User: How does this antibody Fv sit on its target, an archaeal ArsR family transcriptional regulator?

Target: MGQFEVFSFLHKADGWFTSREIAEQLGASLGSVTMSLKKLRESNLIDCRSGPKQNSYVYRGLCGSAAKKKP

Starting design: VH: EVQLVESGAEVKKPGSSVKVSCKASGYTFDVYAIHWVRQAPGQGLEWMGGINIYNGNIYYAQKFQGRVTITADESTSTAYMELSSLRSEDTAVYYCARRGGGGLLTLDVWGQGTTVTVSS VL: QSALTQPASVSGSLGQSVTISCTGTSSVMGDDGYLSWYQQHPGKAPNLMIYEDIRLSGVSNRFSGSKSGNTASLTISGLQAEDEADYYCSSYTSSSVFVFGGGTKLTVL

This is the structural model for those sequences.
Amino acid sequence: MGQFEVFSFLHKADGWFTSREIAEQLGASLGSVTMSLKKLRESNLIDCRSGPKQNSYVYRGLCGSAAKKKP
Amino acid sequence: EVQLVESGAEVKKPGSSVKVSCKASGYTFDVYAIHWVRQAPGQGLEWMGGINIYNGNIYYAQKFQGRVTITADESTSTAYMELSSLRSEDTAVYYCARRGGGGLLTLDVWGQGTTVTVSS
Amino acid sequence: QSALTQPASVSGSLGQSVTISCTGTSSVMGDDGYLSWYQQHPGKAPNLMIYEDIRLSGVSNRFSGSKSGNTASLTISGLQAEDEADYYCSSYTSSSVFVFGGGTKLTVL
């Protein structure tokens, strides 16, 4: 599973998703999705924040986030 | 507002089939999974199966394998559950529910339930 | 038999606390299984209350969840009449399957 499929999912989705949720939705391995997310985050193509569990992260596409809430 | 609205109550004869619809609104339909849970009178919740609409994968509880068919229509944002070869013990309320996001992996939004009564 | 075991009923007096237990195997209760609690009033759909130890938005702080080993607990403090309902624990497993406990009827005396 490549970066394009992860990018496309997140930019279609309306919400925040963990790597496990993305992997389940794409039918892909967690490792493959995690690597794609790292590259997309490093390229500033997606948003990332802390997730609900310790050491977890949630990801979101940038499309539709024109009104950023951070100072 | 995220909502799931199910089709109306049904009265069925043994040996027939029922198809319950679940129309979603307020979110991107194919990004979330839909699951089906039933509850016989005075009994607990029983998971029947679910569909990952994004990838098309469908999961069935072993008890219902061969009798239940779960489908979705993205163009109408509607999921369906069809149960065939109905028996009196299939009398129950049938719920659809969305598997949420944000890392919770829970059934966060439920339909109102569809009562199916199987009697001769 | 459910893979998650709950007492069939519990009771408590107004203003007291009760705890509902939910026990399963490590495959259902471990790190790959995510445990949640649902409240169901008569004639209504279940309502998601708690995921692990996290309360959902709008859920009273009288409700708390915890998990230790293969046992999860839902504690309801300051019991009120509206807390009288059925409560289900549930697990979402790595095989993309939901498992429900048998349910617990809470009676407020």

Reply: All structures and binding effects here are computed, not measured. HC and LC mark the antibody's heavy and light chains, unprefixed residues are the target's, and numbering is sequential along each chain.

HC CDR1 and CDR2 cover F9, K12, F17 and Q25. HC CDR3 runs along W16 and reaches E21 and E24, while the LC meets R20, E24, P52 and K53.

User: Does A to T at HC position 33, with G to R at HC position 103, reduce the hold?

Reply: HC A33 grazes Q25, and the HC G103 backbone hydrogen-bonds to E21. The predicted hold is greatly reduced, so the starting design remains the baseline. No reliable pose emerges, and neither edit can be singled out.

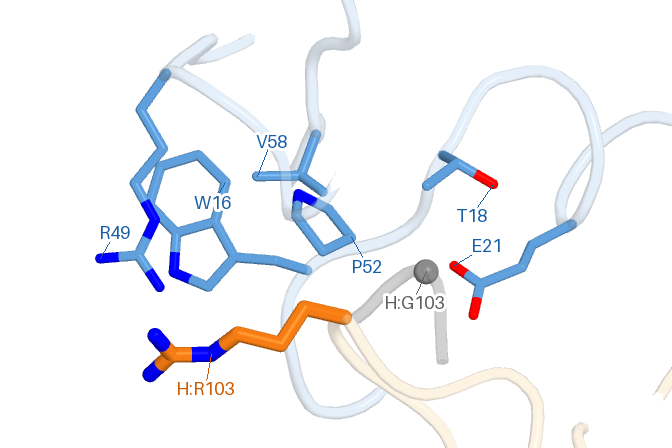
G to R at HC position 103 near W16, E21 and V58, with old side chain gray, new orange and target blue. Each close-up shows one of several predicted models, with close polar atoms joined by dashes; the text counts only contacts that most of the models share.

User: Would I regret ordering R to L at HC position 99?

Reply: HC R99 forms a salt bridge with E24 and a hydrogen bond with Q25. You probably would: predicted binding is far worse, with no dependable pose. Leucine can make neither interaction, which likely explains it.

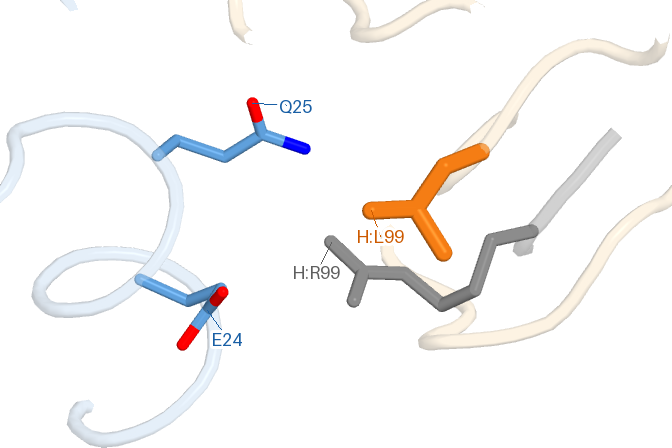
R to L at HC position 99, beside E24 and Q25.

User: Does N to T at HC position 52 weaken the interaction?

Reply: HC N52 hydrogen-bonds to Q25 and the E24 backbone. The modelled interaction tightens, and this mutant becomes the baseline. Threonine simply rests against Q25, and hydrogen bonds disappear here and elsewhere, so the contacts don't explain the gain.

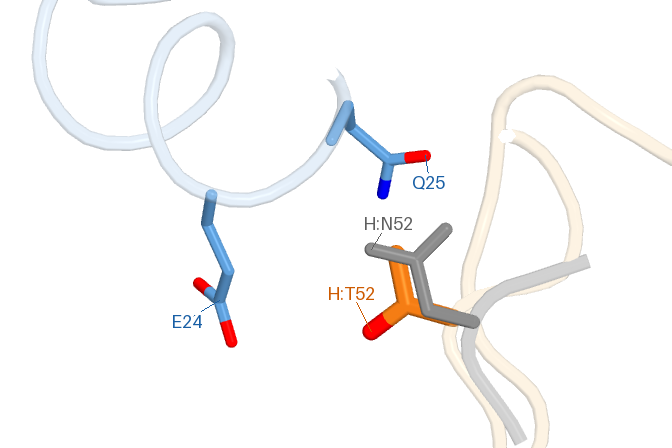
N to T at HC position 52, beside E24 and Q25.

User: Does G to F at HC position 101 loosen the hold?

Reply: HC G101 only brushes W16, F17 and E21. The predicted hold is reduced, so glycine stays. The ring lies against G15, W16 and F17, but HC Y32 loses F17, suggesting that it displaces existing packing.

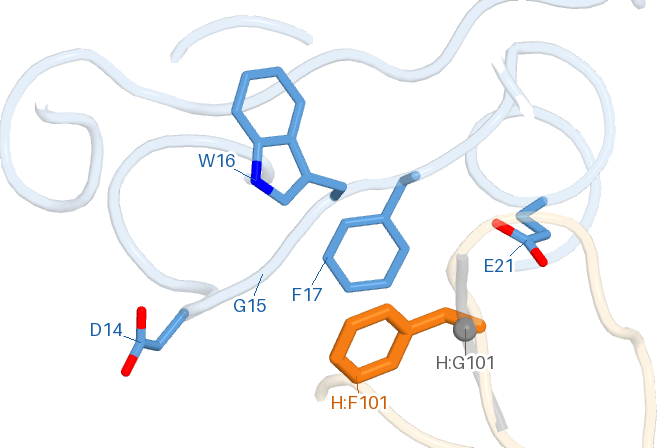
G to F at HC position 101, near G15, W16 and F17.

User: Is A to S at HC position 33 an order I'd regret?

Reply: The alanine sits just within reach of Q25. Serine improves predicted binding and joins the baseline. Its hydroxyl hydrogen-bonds to Q25, apparently supplying a polar partner with little added bulk.

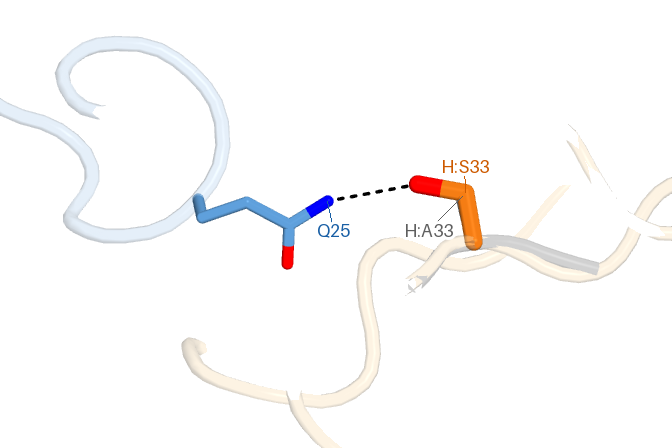
A to S at HC position 33, beside Q25.

User: On this baseline, does G to F at HC position 101 weaken the interaction?

Reply: The glycine still skims W16, F17 and E21. The computed interaction weakens sharply. Phenylalanine contacts G15 and F17 while HC S33 loses its bond to Q25, so the bulk may disturb neighboring loops.

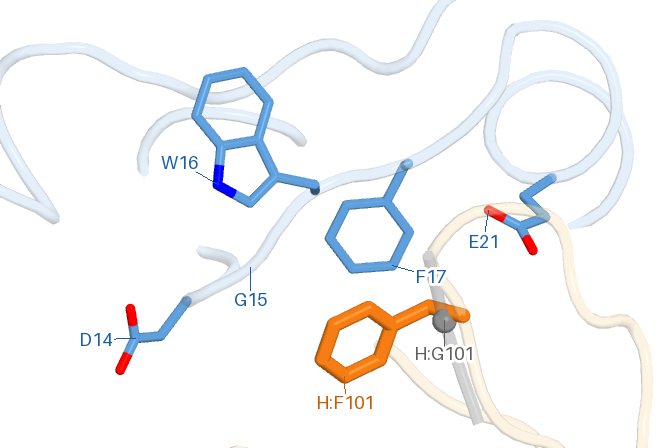
G to F at HC position 101, with G15, F17 and E21.

User: Does D to E at HC position 30 reduce the hold?

Reply: HC D30 forms a salt bridge with K12. The predicted hold is about the same, and the baseline stands. Glutamate keeps the bridge and adds packing against K12, perhaps offset by HC T28 losing K12 and HC S33 losing its Q25 bond.

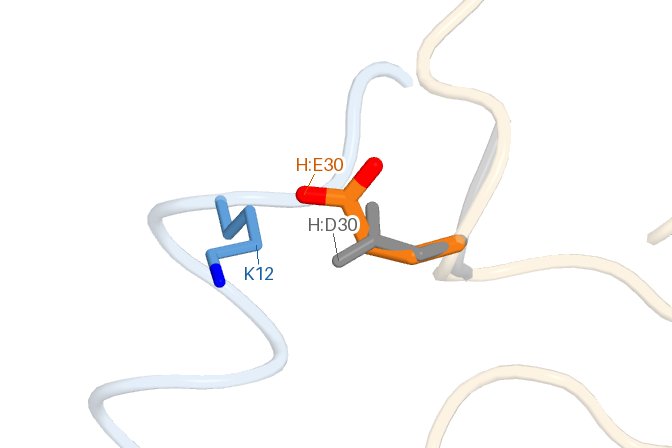
D to E at HC position 30, beside K12.

User: Would I regret V to D at LC position 28?

Reply: LC V28 makes no lasting target contact. Not really: expected binding is essentially unchanged, and the edit isn't kept. Aspartate also stays clear of the target, and a new bond from LC S96 to E24 brings no evident benefit.

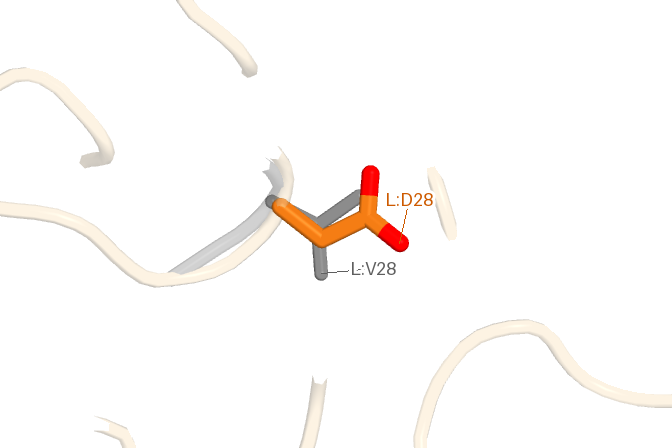
V to D at LC position 28, with no target residue close enough to show.

User: Does G to L at HC position 103 weaken the interaction?

Reply: HC G103 bonds to E21 through its backbone. The predicted interaction is far weaker. Leucine reaches W16 and V58, but that bond goes, HC L104 leaves P52 and HC L105 leaves R20. A large side chain here probably unseats the loop.

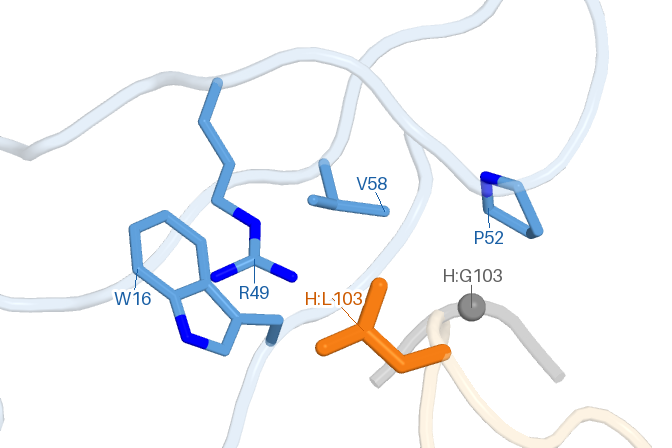
G to L at HC position 103 near W16 and V58, with the old binder overlaid on the new pose.

User: Does D to Y at HC position 30, with L to K at HC position 105, reduce the hold?

Reply: HC D30 pairs with K12, and HC L105 lies against R20 and E21. The modelled hold falls steeply, with no trustworthy pose. Losing the salt bridge or placing a positive charge near R20 could each contribute.

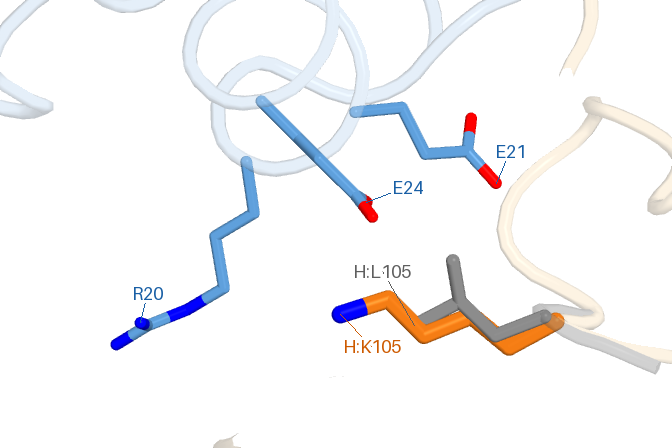
L to K at HC position 105, near R20, E21 and E24.

User: Would I regret ordering N to L at HC position 55?

Reply: HC N55 hydrogen-bonds to the backbone of E24 and Q25. Probably, since predicted binding gets much worse. Leucine touches L26, which seemingly cannot compensate for losing the amide's bonds.

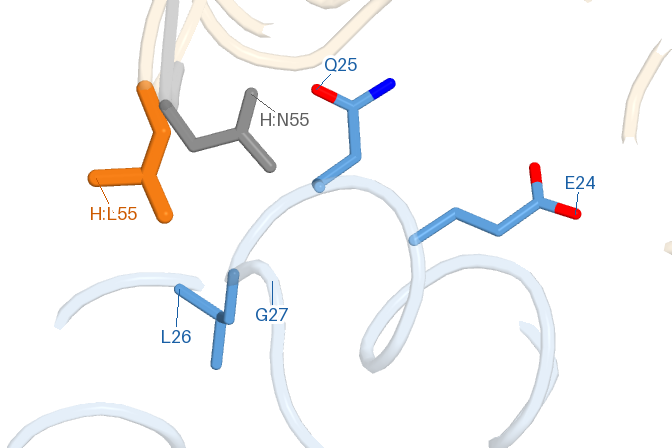
N to L at HC position 55, near E24, Q25 and L26.

User: Does D to E at HC position 30, with D to Y at HC position 108, weaken the interaction?

Reply: HC D30 bridges to K12, while HC D108 has no persistent target contact. The computed interaction tightens, and both edits enter the baseline. HC E30 keeps the bridge and lies against K12, and HC Y108 stays off the target. Glutamate alone is neutral, which points to the tyrosine or the combination, though the contacts don't show why.

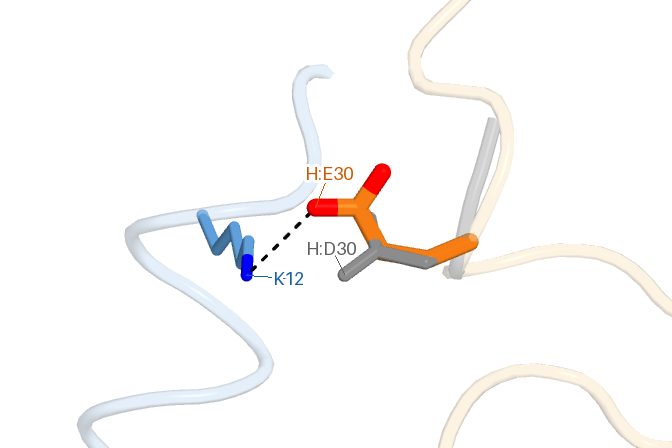
D to E at HC position 30, shown with K12.

User: Does Y to T at HC position 54 loosen the hold?

Reply: HC Y54 nestles against F9, Q25 and L26. The predicted hold is reduced, so tyrosine stays. Threonine retains only Q25 and is probably too short to cover the hydrophobic pair.

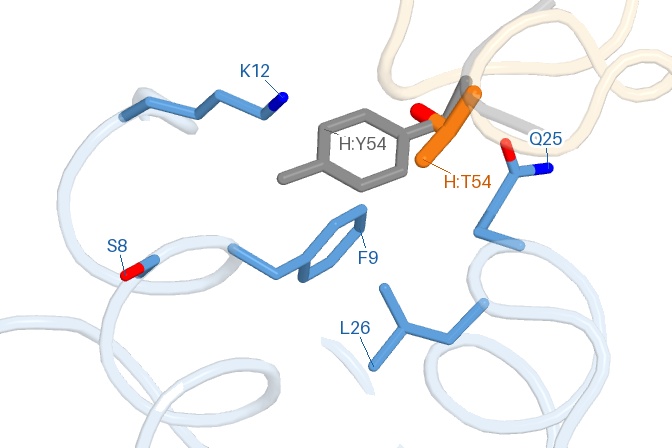
Y to T at HC position 54, near F9, Q25 and L26.

User: Is G to Y at HC position 101 something I'd regret?

Reply: Here the glycine lightly touches W16 and E21. Probably, as expected binding gets worse. Tyrosine makes only glancing contacts, while R20 loses its packing with HC L105 and its bond to LC Y34. Like phenylalanine, it may disturb the surrounding fit.

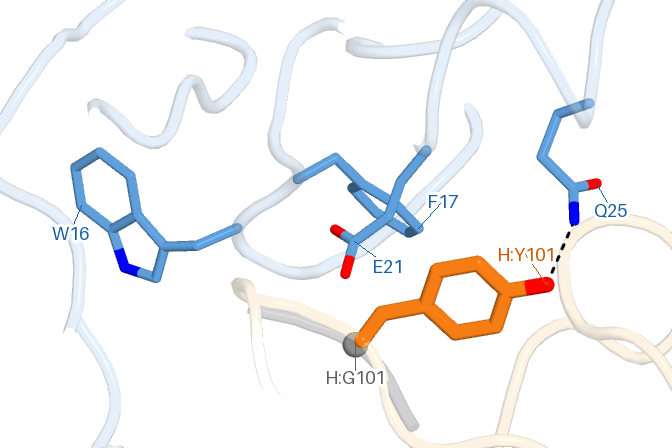
G to Y at HC position 101, near W16, F17 and E21.

User: Does N to L at HC position 55 weaken the interaction on the current baseline?

Reply: The asparagine still bonds to the E24 and Q25 backbone. The modelled interaction weakens. Leucine meets L26 and makes a backbone-to-backbone bond with Q25, but that appears a poor substitute for the polar side chain.

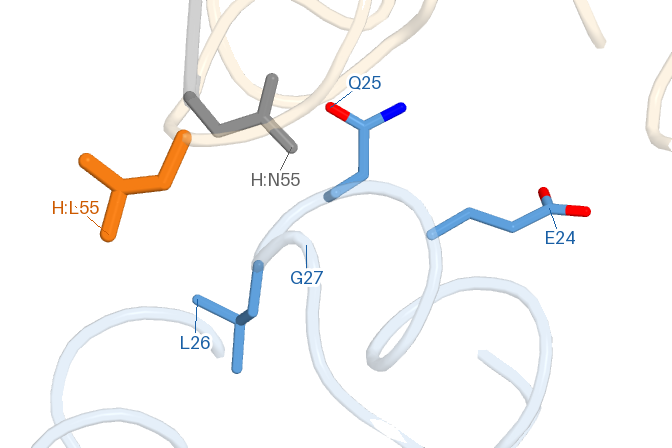
N to L at HC position 55, with E24 through G27.

User: Does E to F at HC position 30, with V to M at HC position 31, reduce the hold?

Reply: HC E30 pairs with K12, and HC V31 contacts F9 and A13. The predicted hold is essentially unaffected, so the baseline stays. Phenylalanine covers K12 and A13, while methionine meets A13 and F17 and bonds to Q25 through its backbone. These contacts may offset the lost salt bridge and hydrogen bonds.

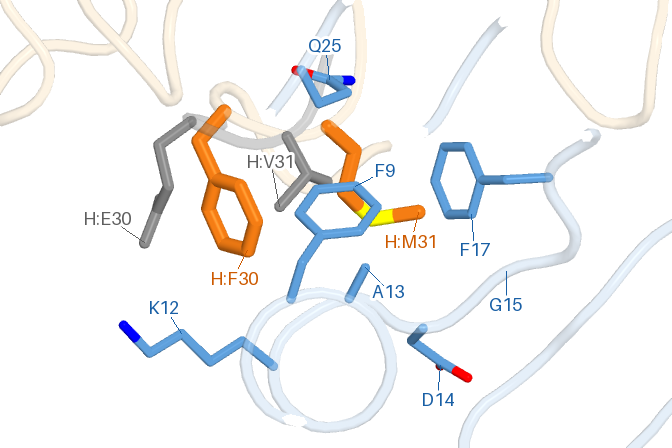
E to F at HC position 30 and V to M at HC position 31, near K12, A13 and F17.

User: Which design comes out best overall?

Reply: The best is: VH: EVQLVESGAEVKKPGSSVKVSCKASGYTFEVYSIHWVRQAPGQGLEWMGGITIYNGNIYYAQKFQGRVTITADESTSTAYMELSSLRSEDTAVYYCARRGGGGLLTLYVWGQGTTVTVSS VL: QSALTQPASVSGSLGQSVTISCTGTSSVMGDDGYLSWYQQHPGKAPNLMIYEDIRLSGVSNRFSGSKSGNTASLTISGLQAEDEADYYCSSYTSSSVFVFGGGTKLTVL

It carries HC E30, S33, T52 and Y108 and is predicted to bind far better than the start, with a confidently modelled interface.

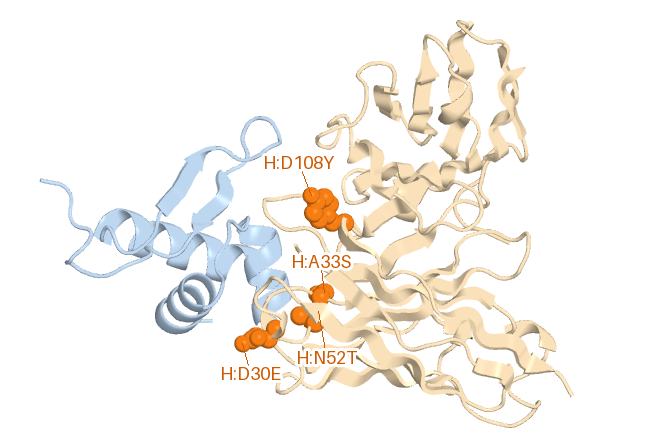
The final complex, with target pale blue, binder pale orange and changed side chains as orange spheres.

User: What does this target want from a binder?

Reply: The predictions favor polar partners around E24 and Q25: arginine at HC 99 for the charge, asparagine at HC 55 for the backbone, and compact serine and threonine at HC 33 and 52. They also favor an aromatic ring at HC 54 over F9 and L26.

Beside K12, either acidic residue serves at HC 30, and phenylalanine is tolerated together with HC M31. HC Y108 is supported only alongside HC E30. HC L105 and LC Y34, E52 and Y92 contact R20, E21, K53 and E24 between them, but no mutant isolates their contributions.

Where HC CDR3 meets W16 and E21 through its backbone, the predictions favor glycine at HC 101 and 103. Avoid bulk there, and avoid trading the polar side chains at HC 55 and 99 for leucine.